# Reading a minibinder's interface with a LytTr domain protein

The starting design is a 63-residue, three-helix minibinder that lays its first two helices against a LytTr DNA-binding domain-containing protein from Paenibacillus.

Starting binder: MSLREIFEKHRAIYRKALGVPDREPEGESIAERARLYRRFFEDAGPPPLSEEINRGFDELEAL

Target: MLNHVQLTYYESKTSGVDIMIIIGVKIHDRTGMESDFVELSLGDVNYIDLWQPTKSKEKCPAYHTEGGSYLSLRTLKDVSKAYANYGFKPYDSSTIINENRIAKTETTDSGSNIYFDDGTFVRVRSKL

This is the structural model for those sequences.
């Protein structure tokens, strides 16, 4: 039987996104060493899109946080499935939004702007 | 943590999140993913990957 203290600690981990740690790879300020691979809280990710190096035909999913942007080691399809229960929803074919971090949205002629608490935004083709 | 351990931990995280048992999920080739990332870093330019990381990629790409 769980006691009240244990239940209180579980309740303090609200929203569900705080309990998921993921691994990303720095896009900027890389050293070429293992420190480029970092653990992140999924709950700190504002959105996921696709990033493509200029000389590559391949694209990688990128996690965008207030502290920086990081590559995912999995496909957009995989992360979309994996994080769906954590508040991540596809807003178009290349963009997945963490709905828990949306501060406001703004409909435009061609889609929507999704704003986050840190003042950044992303444009998506889906009208809200 | 070695590069192989990083990739194995990453795979375990995604398998747990997806609820997939201990089998290879669709699109889950560690070697293919390592090859993609190595190419990405090479295409992104400096700094070059350290010798230790290159050995790690050699090992992963041989799986």
């Amino acid at each position: 039987m769980l006691n009240h203290v244990q239940l209180t600690y579980y309740e303090s981990k609200t929203s569900g996104v705080d309990i998921m740690i993921i691994i990303g790879v720095k896009i900027h300020d890389r050293t070429g060493m293992e420190s480029d691979f970092v653990e992140l809280s999924l709950g700190d990710v504002n959105y996921i899109d696709l990033w493509q190096p200029t000389k590559s035909k391949e694209k990688c999913p990128a996690y965008h946080t207030e502290g920086g942007s990081y590559l995912s080691l999995r496909t957009l399809k995989d992360v979309s499935k994996a994080y769906a229960n954590y508040g991540f929803k596809p807003y178009d074919s290349s963009t997945i939004i963490n709905e828990n971090r949306i501060a406001k949205t703004e409909t435009t002629d061609s889609g929507s702007n999704i704003y986050f608490d840190d003042g950044t935004f992303v444009r998506v083709r889906s009208k809200l | 943590m070695s590069l192989r351990e990083i990739f194995e931990k990453h795979r375990a995280i995604y398998r747990k999140a997806l609820g997939v048992p201990d089998r290879e999920p669709e699109g889950e080739s560690i070697a293919e993913r390592a090859r993609l990332y190595r190419r990405f870093f090479e295409d992104a330019g400096p700094p070059p990957l350290s010798e230790e990381i290159n050995r790690g990629f050699d090992e992963l790409e041989a799986l």

The first helix runs past target Phe37, Ile23, Arg74 and Ala82. The second presents aromatic side chains to target Val25, Cys60 and Leu73, while the following loop and third helix meet the target stretch from Arg30 to Glu34. All structures and binding outcomes here are computed predictions, not measurements.

## The first helix and the connecting loops

What happens with tryptophan in place of Pro25, in the binder's first connecting loop? The predicted effect is neutral. Proline only grazes target Arg74, whereas the broad indole ring rests against it. That added contact brings no evident gain, and the starting design remains the running best.

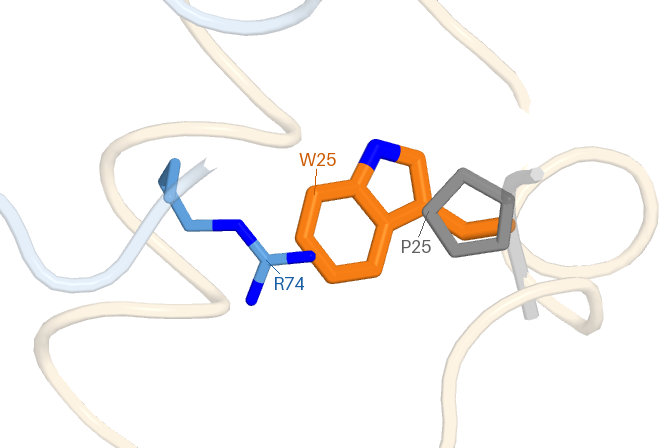
Tryptophan in place of Pro25 near target Arg74, with the old side chain gray, the new one orange and the target blue. These views use one predicted model apiece and draw its polar contacts as dashes; the text goes by what most predictions agree on, which may be fewer bonds.

How does glutamate fare in place of Pro47, in the loop after the second helix? The modelled interaction gets weaker. Proline lies against target Arg30 and Thr31, but the variant cannot be placed reliably. A negative charge near arginine sounds attractive, yet proline's compact ring and restricted backbone may matter more, and it stays.

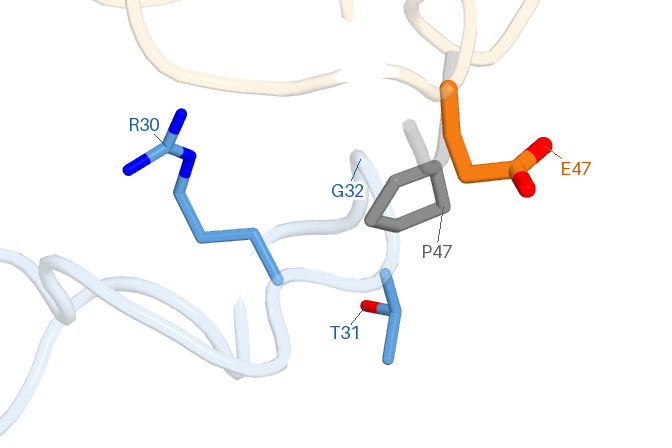
Glutamate in place of Pro47, beside target Arg30, Thr31 and Gly32.

What about phenylalanine in place of His10, on the first helix? This variant underperforms badly in silico and is dropped. Histidine contacts target Leu73 and Arg74; with phenylalanine, the binder's placement becomes uncertain. A larger, wholly nonpolar ring may be a poor partner for a site bordered by a charged arginine.

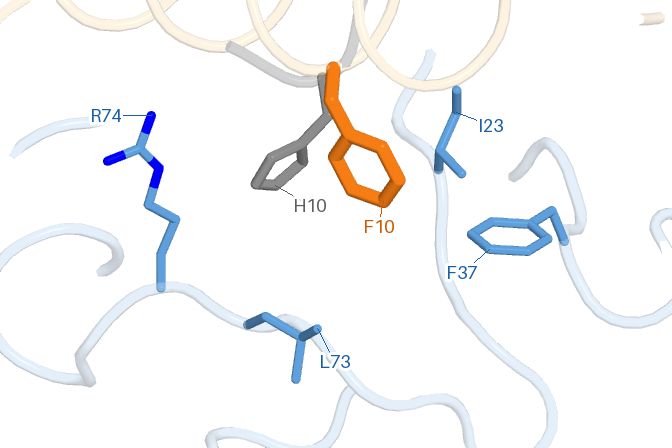
Phenylalanine in place of His10, among target Ile23, Phe37, Leu73 and Arg74.

Does tyrosine in place of the binder's loop residue Glu28 make a difference? The modelled interaction stays about the same. Glutamate forms a salt bridge with target Arg74 but sits near the similarly charged target Asp78. Tyrosine instead leans on Arg74, and binder Arg33 no longer brings its positive charge close to that arginine. Lost attraction and relieved repulsion may cancel, and Glu28 is retained.

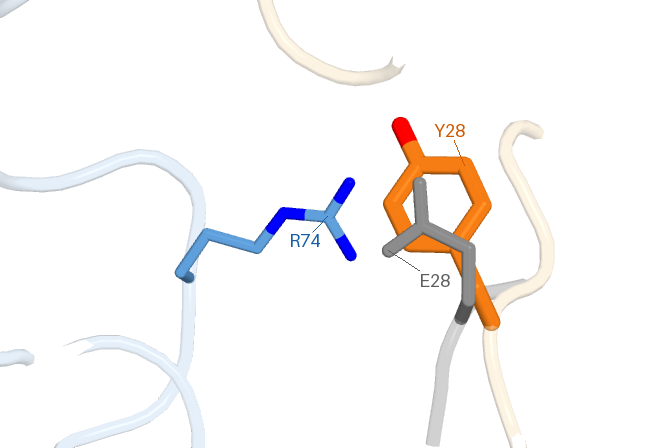
Tyrosine in place of Glu28, next to target Arg74.

In the same loop, what does asparagine do in place of Glu26? It performs on a par with the running best in silico and is not kept. Neither side chain holds a lasting contact with the target. Binder Arg33 gains a salt bridge to target Asp78, without apparent benefit.

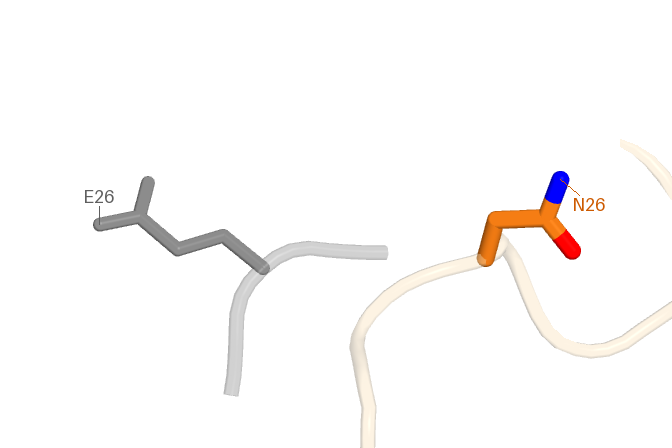
Asparagine in place of Glu26, with the old binder overlaid on the new pose and no target residue near enough to draw.

What follows from threonine in place of Ile6, on the first helix? The predicted effect is negative. Isoleucine nestles against target Ile23 and Phe37, while the variant has no dependable placement. Threonine is also branched, but it is smaller and polar, so it probably covers this hydrophobic patch less well. Ile6 stays.

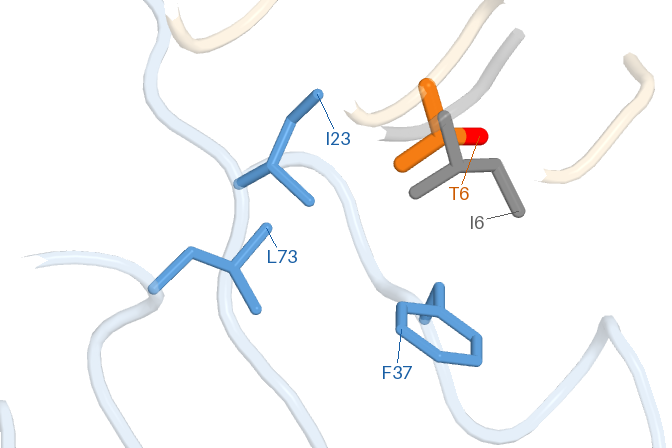
Threonine in place of Ile6, facing target Ile23, Phe37 and Leu73.

How does the binder respond to glutamate in place of His10? The modelled interaction gets stronger, and this variant becomes the running best. Glutamate keeps histidine's contacts with target Leu73 and Arg74, reaches target Ile23 and adds a salt bridge to Arg74. Taken with the phenylalanine result, this suggests that complementing the arginine's charge counts for more here than having a ring.

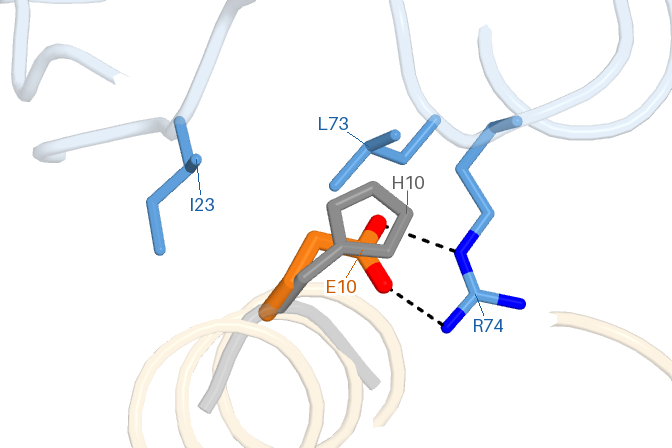
Glutamate in place of His10, with target Ile23, Leu73 and Arg74.

## The central hydrophobic patch and the target's Gly32 loop

With Glu10 carried forward, what comes of phenylalanine in place of Ser50, just before the third helix? The variant underperforms in silico. Both residues make a backbone-to-backbone hydrogen bond with target Gly32, but serine adds another through its hydroxyl. Phenylalanine trades that bond for contact with target Gly32 and Met33. New contacts also appear elsewhere, including binder Lys16 with target Met20, but they seem not to repay the loss, and serine remains.

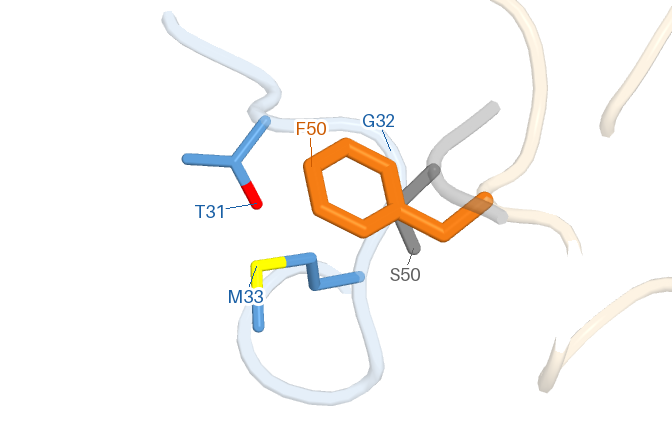
Phenylalanine in place of Ser50, alongside target Thr31, Gly32 and Met33.

What is the effect of phenylalanine in place of Tyr37, on the binder's second helix? The predicted effect is positive, and the replacement joins the running best. Tyrosine touches target Leu73 and hydrogen-bonds to the backbone of Leu73 and Arg74. Without the hydroxyl, the ring settles among target Val25, Leu71 and Leu73, a nonpolar fit that may be worth more than those bonds. Nearby, binder Asp43 gains contact with target Lys55, while binder Phe40 leaves target Trp51 and Leu71.

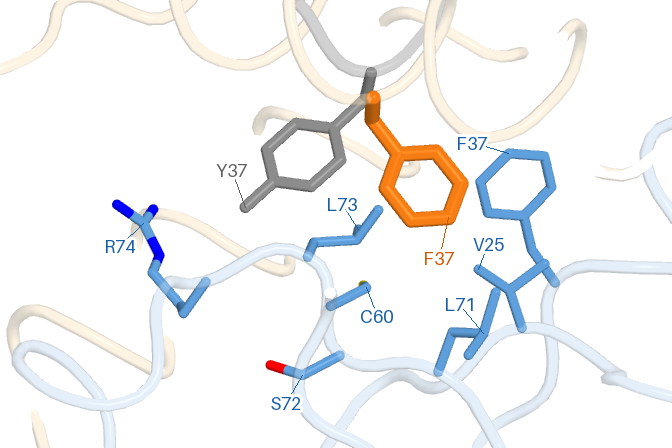
Phenylalanine in place of binder Tyr37, surrounded by target residues including Val25, Leu71, Leu73 and Arg74.

How about tryptophan in place of Phe57, on the third helix? The modelled interaction weakens, so Phe57 stays. Phenylalanine has no persistent target contact, whereas tryptophan touches target Phe37 and hydrogen-bonds to the backbone of target Gly32. However, binder Ser50 loses its backbone bond to that glycine, and binder Phe40 and Asp43 lose target Lys59 and Lys55, respectively. The larger ring may gain its contacts by disturbing more useful ones.

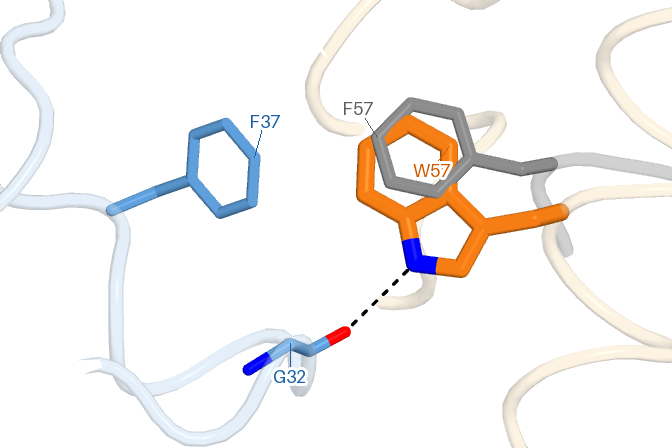
Tryptophan in place of Phe57, near target Gly32 and Phe37.

What does proline do in place of Gly45, in the loop leaving the second helix? Its predicted effect is negative, and glycine is retained. Glycine brushes target Arg30; proline makes no regular target contact, and binder Asp43 parts from target Lys55. This turn may need backbone angles that glycine allows and proline forbids.

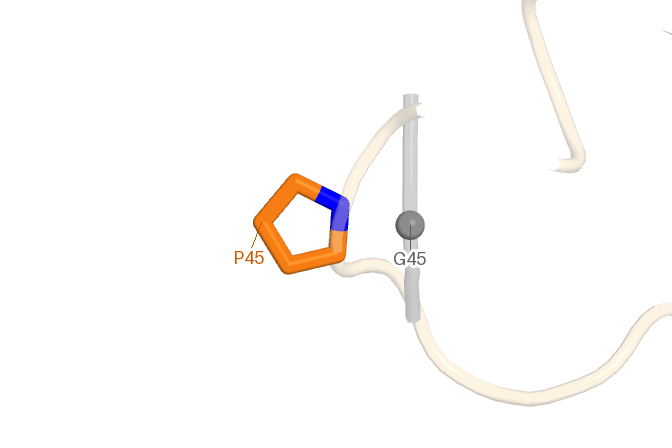
Proline in place of Gly45, with no target residue close enough to show.

## The second helix and target Leu73

What happens with arginine in place of Leu36, on the second helix? This variant outperforms the running best by a wide margin in silico and takes its place. Leucine makes no consistent target contact, but arginine hydrogen-bonds to the backbone of target Leu73. Binder Arg33 gives up its own bond to that backbone and rests against Leu73 instead, while binder Phe7 loses touch with target Phe37. The long arginine may donate the bond from a better angle at position 36, though this exchange does not fully explain so large a gain.

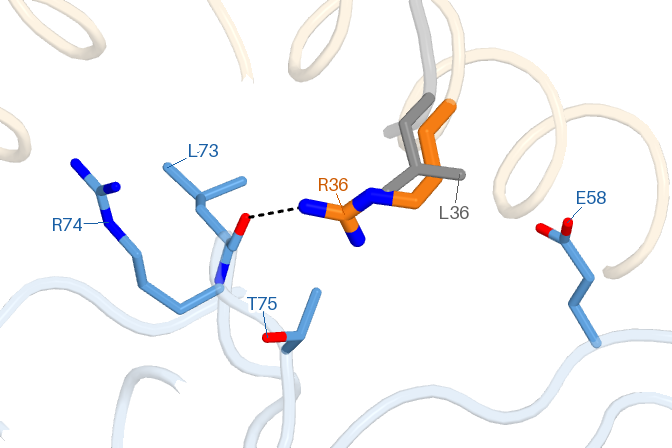
Arginine in place of Leu36, with target Glu58, Leu73, Arg74 and Thr75.

With Arg36 now beside it, how does histidine fare in place of binder Phe37? The modelled interaction gets weaker, and the replacement is discarded. Phenylalanine spans target Val25, Cys60, Leu71 and Leu73, of which histidine keeps only Leu73. The smaller, more polar ring appears ill suited to this greasy surface.

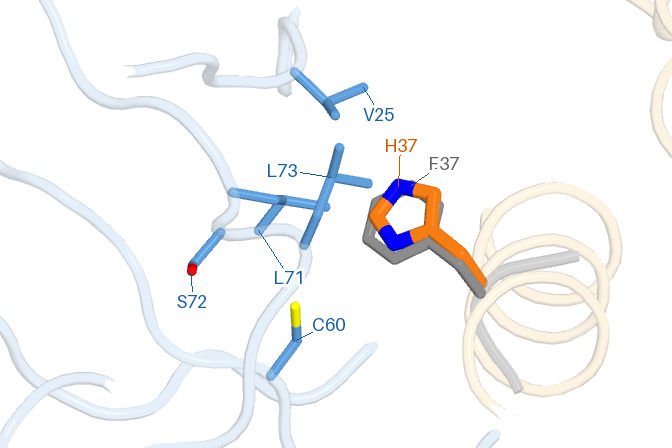
Histidine in place of binder Phe37, facing target Val25, Cys60, Leu71, Ser72 and Leu73.

And what of tyrosine in place of binder Phe37, restoring the starting residue in this new setting? It underperforms in silico, so phenylalanine stays. Tyrosine meets target Cys60, Ser72 and Leu73 but misses Val25 and Leu71. Target Leu73 also loses its contacts with binder Phe7 and Arg33 and its hydrogen bond from Arg36. Together, the variants at this position suggest that the patch prefers a ring without polar groups.

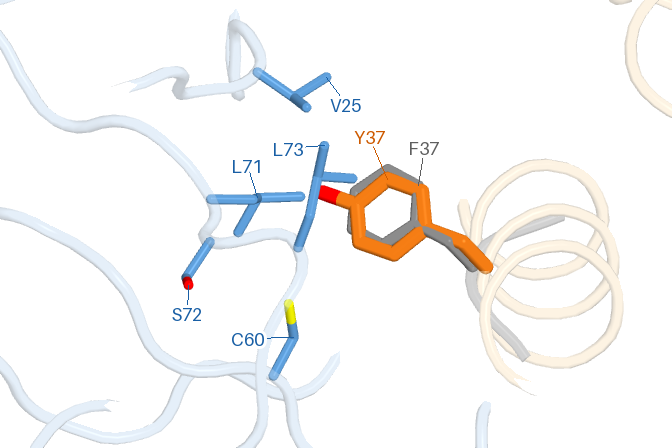
Tyrosine in place of binder Phe37, beside target Val25, Cys60, Leu71, Ser72 and Leu73.

## The rim around target Glu34

Does valine in place of Ile53, on the third helix, change anything? The predicted effect is negligible, and the running best stands. Valine preserves isoleucine's contacts with target Met33 and Glu34, so the extra carbon seems dispensable. Elsewhere, binder Phe7 picks up target Phe37, and binder Glu52 touches target Glu34.

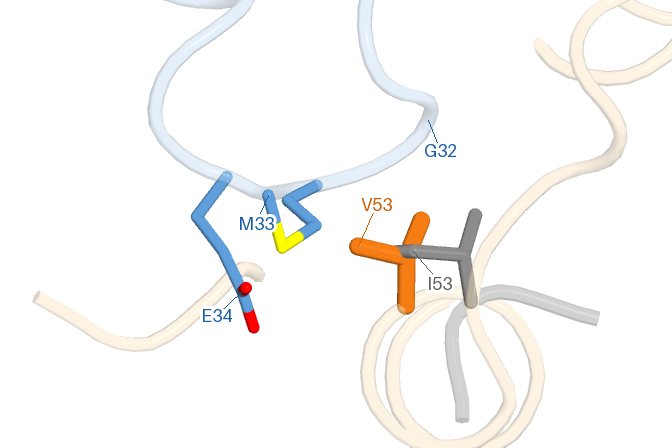
Valine in place of Ile53, against target Gly32, Met33 and Glu34.

What does threonine bring in place of Ser2, just ahead of the first helix? The modelled interaction is essentially unchanged, and serine is kept. Neither residue engages the target steadily, which probably leaves the added methyl group little to influence.

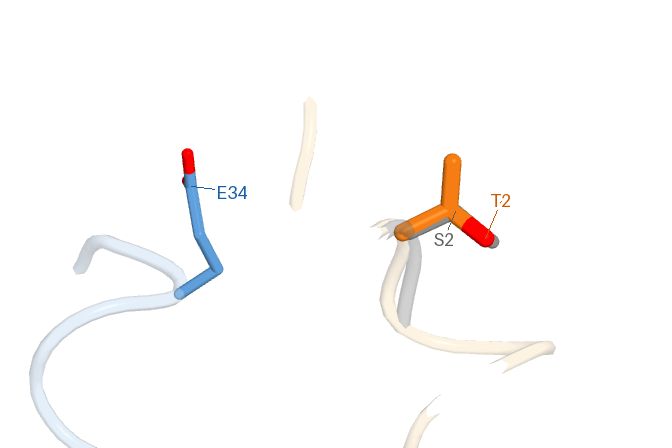
Threonine in place of Ser2, near target Glu34.

## What the target's surface asks of a binder

The best design overall carries glutamate in place of His10, arginine in place of Leu36 and phenylalanine in place of Tyr37. It far outperforms the starting design in silico, and its interface is predicted with confidence.

Final binder: MSLREIFEKERAIYRKALGVPDREPEGESIAERARRFRRFFEDAGPPPLSEEINRGFDELEAL

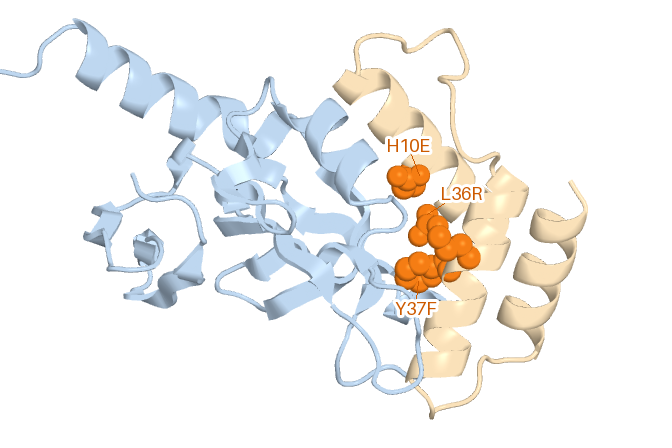
The whole final complex, with the target pale blue, the binder pale orange and the side chains that differ from the start as orange spheres.

The predictions favor a binder that matches three kinds of chemistry around target Leu73 and Arg74. Binder position 10 does best with an acidic side chain that pairs with the arginine, position 36 with a long hydrogen-bond donor that reaches the Leu73 backbone, and position 37 with a nonpolar aromatic ring covering target Val25, Cys60, Leu71 and Leu73.

Around that center, they favor keeping the binder's hydrophobic Ile6 against target Ile23 and Phe37, flexible Gly45 in the turn, Pro47 against target Arg30 and Thr31, and small, polar Ser50 bonded to target Gly32. Binder position 53 accepts either isoleucine or valine, and positions 2, 25, 26 and 28 tolerate the replacements tried.

The predictions argue against phenylalanine at binder position 10, polar groups at 6 or 37, proline at 45, glutamate at 47, and added aromatic bulk at 50 or 57, where new contacts come at the expense of existing hydrogen bonds to the target's backbone.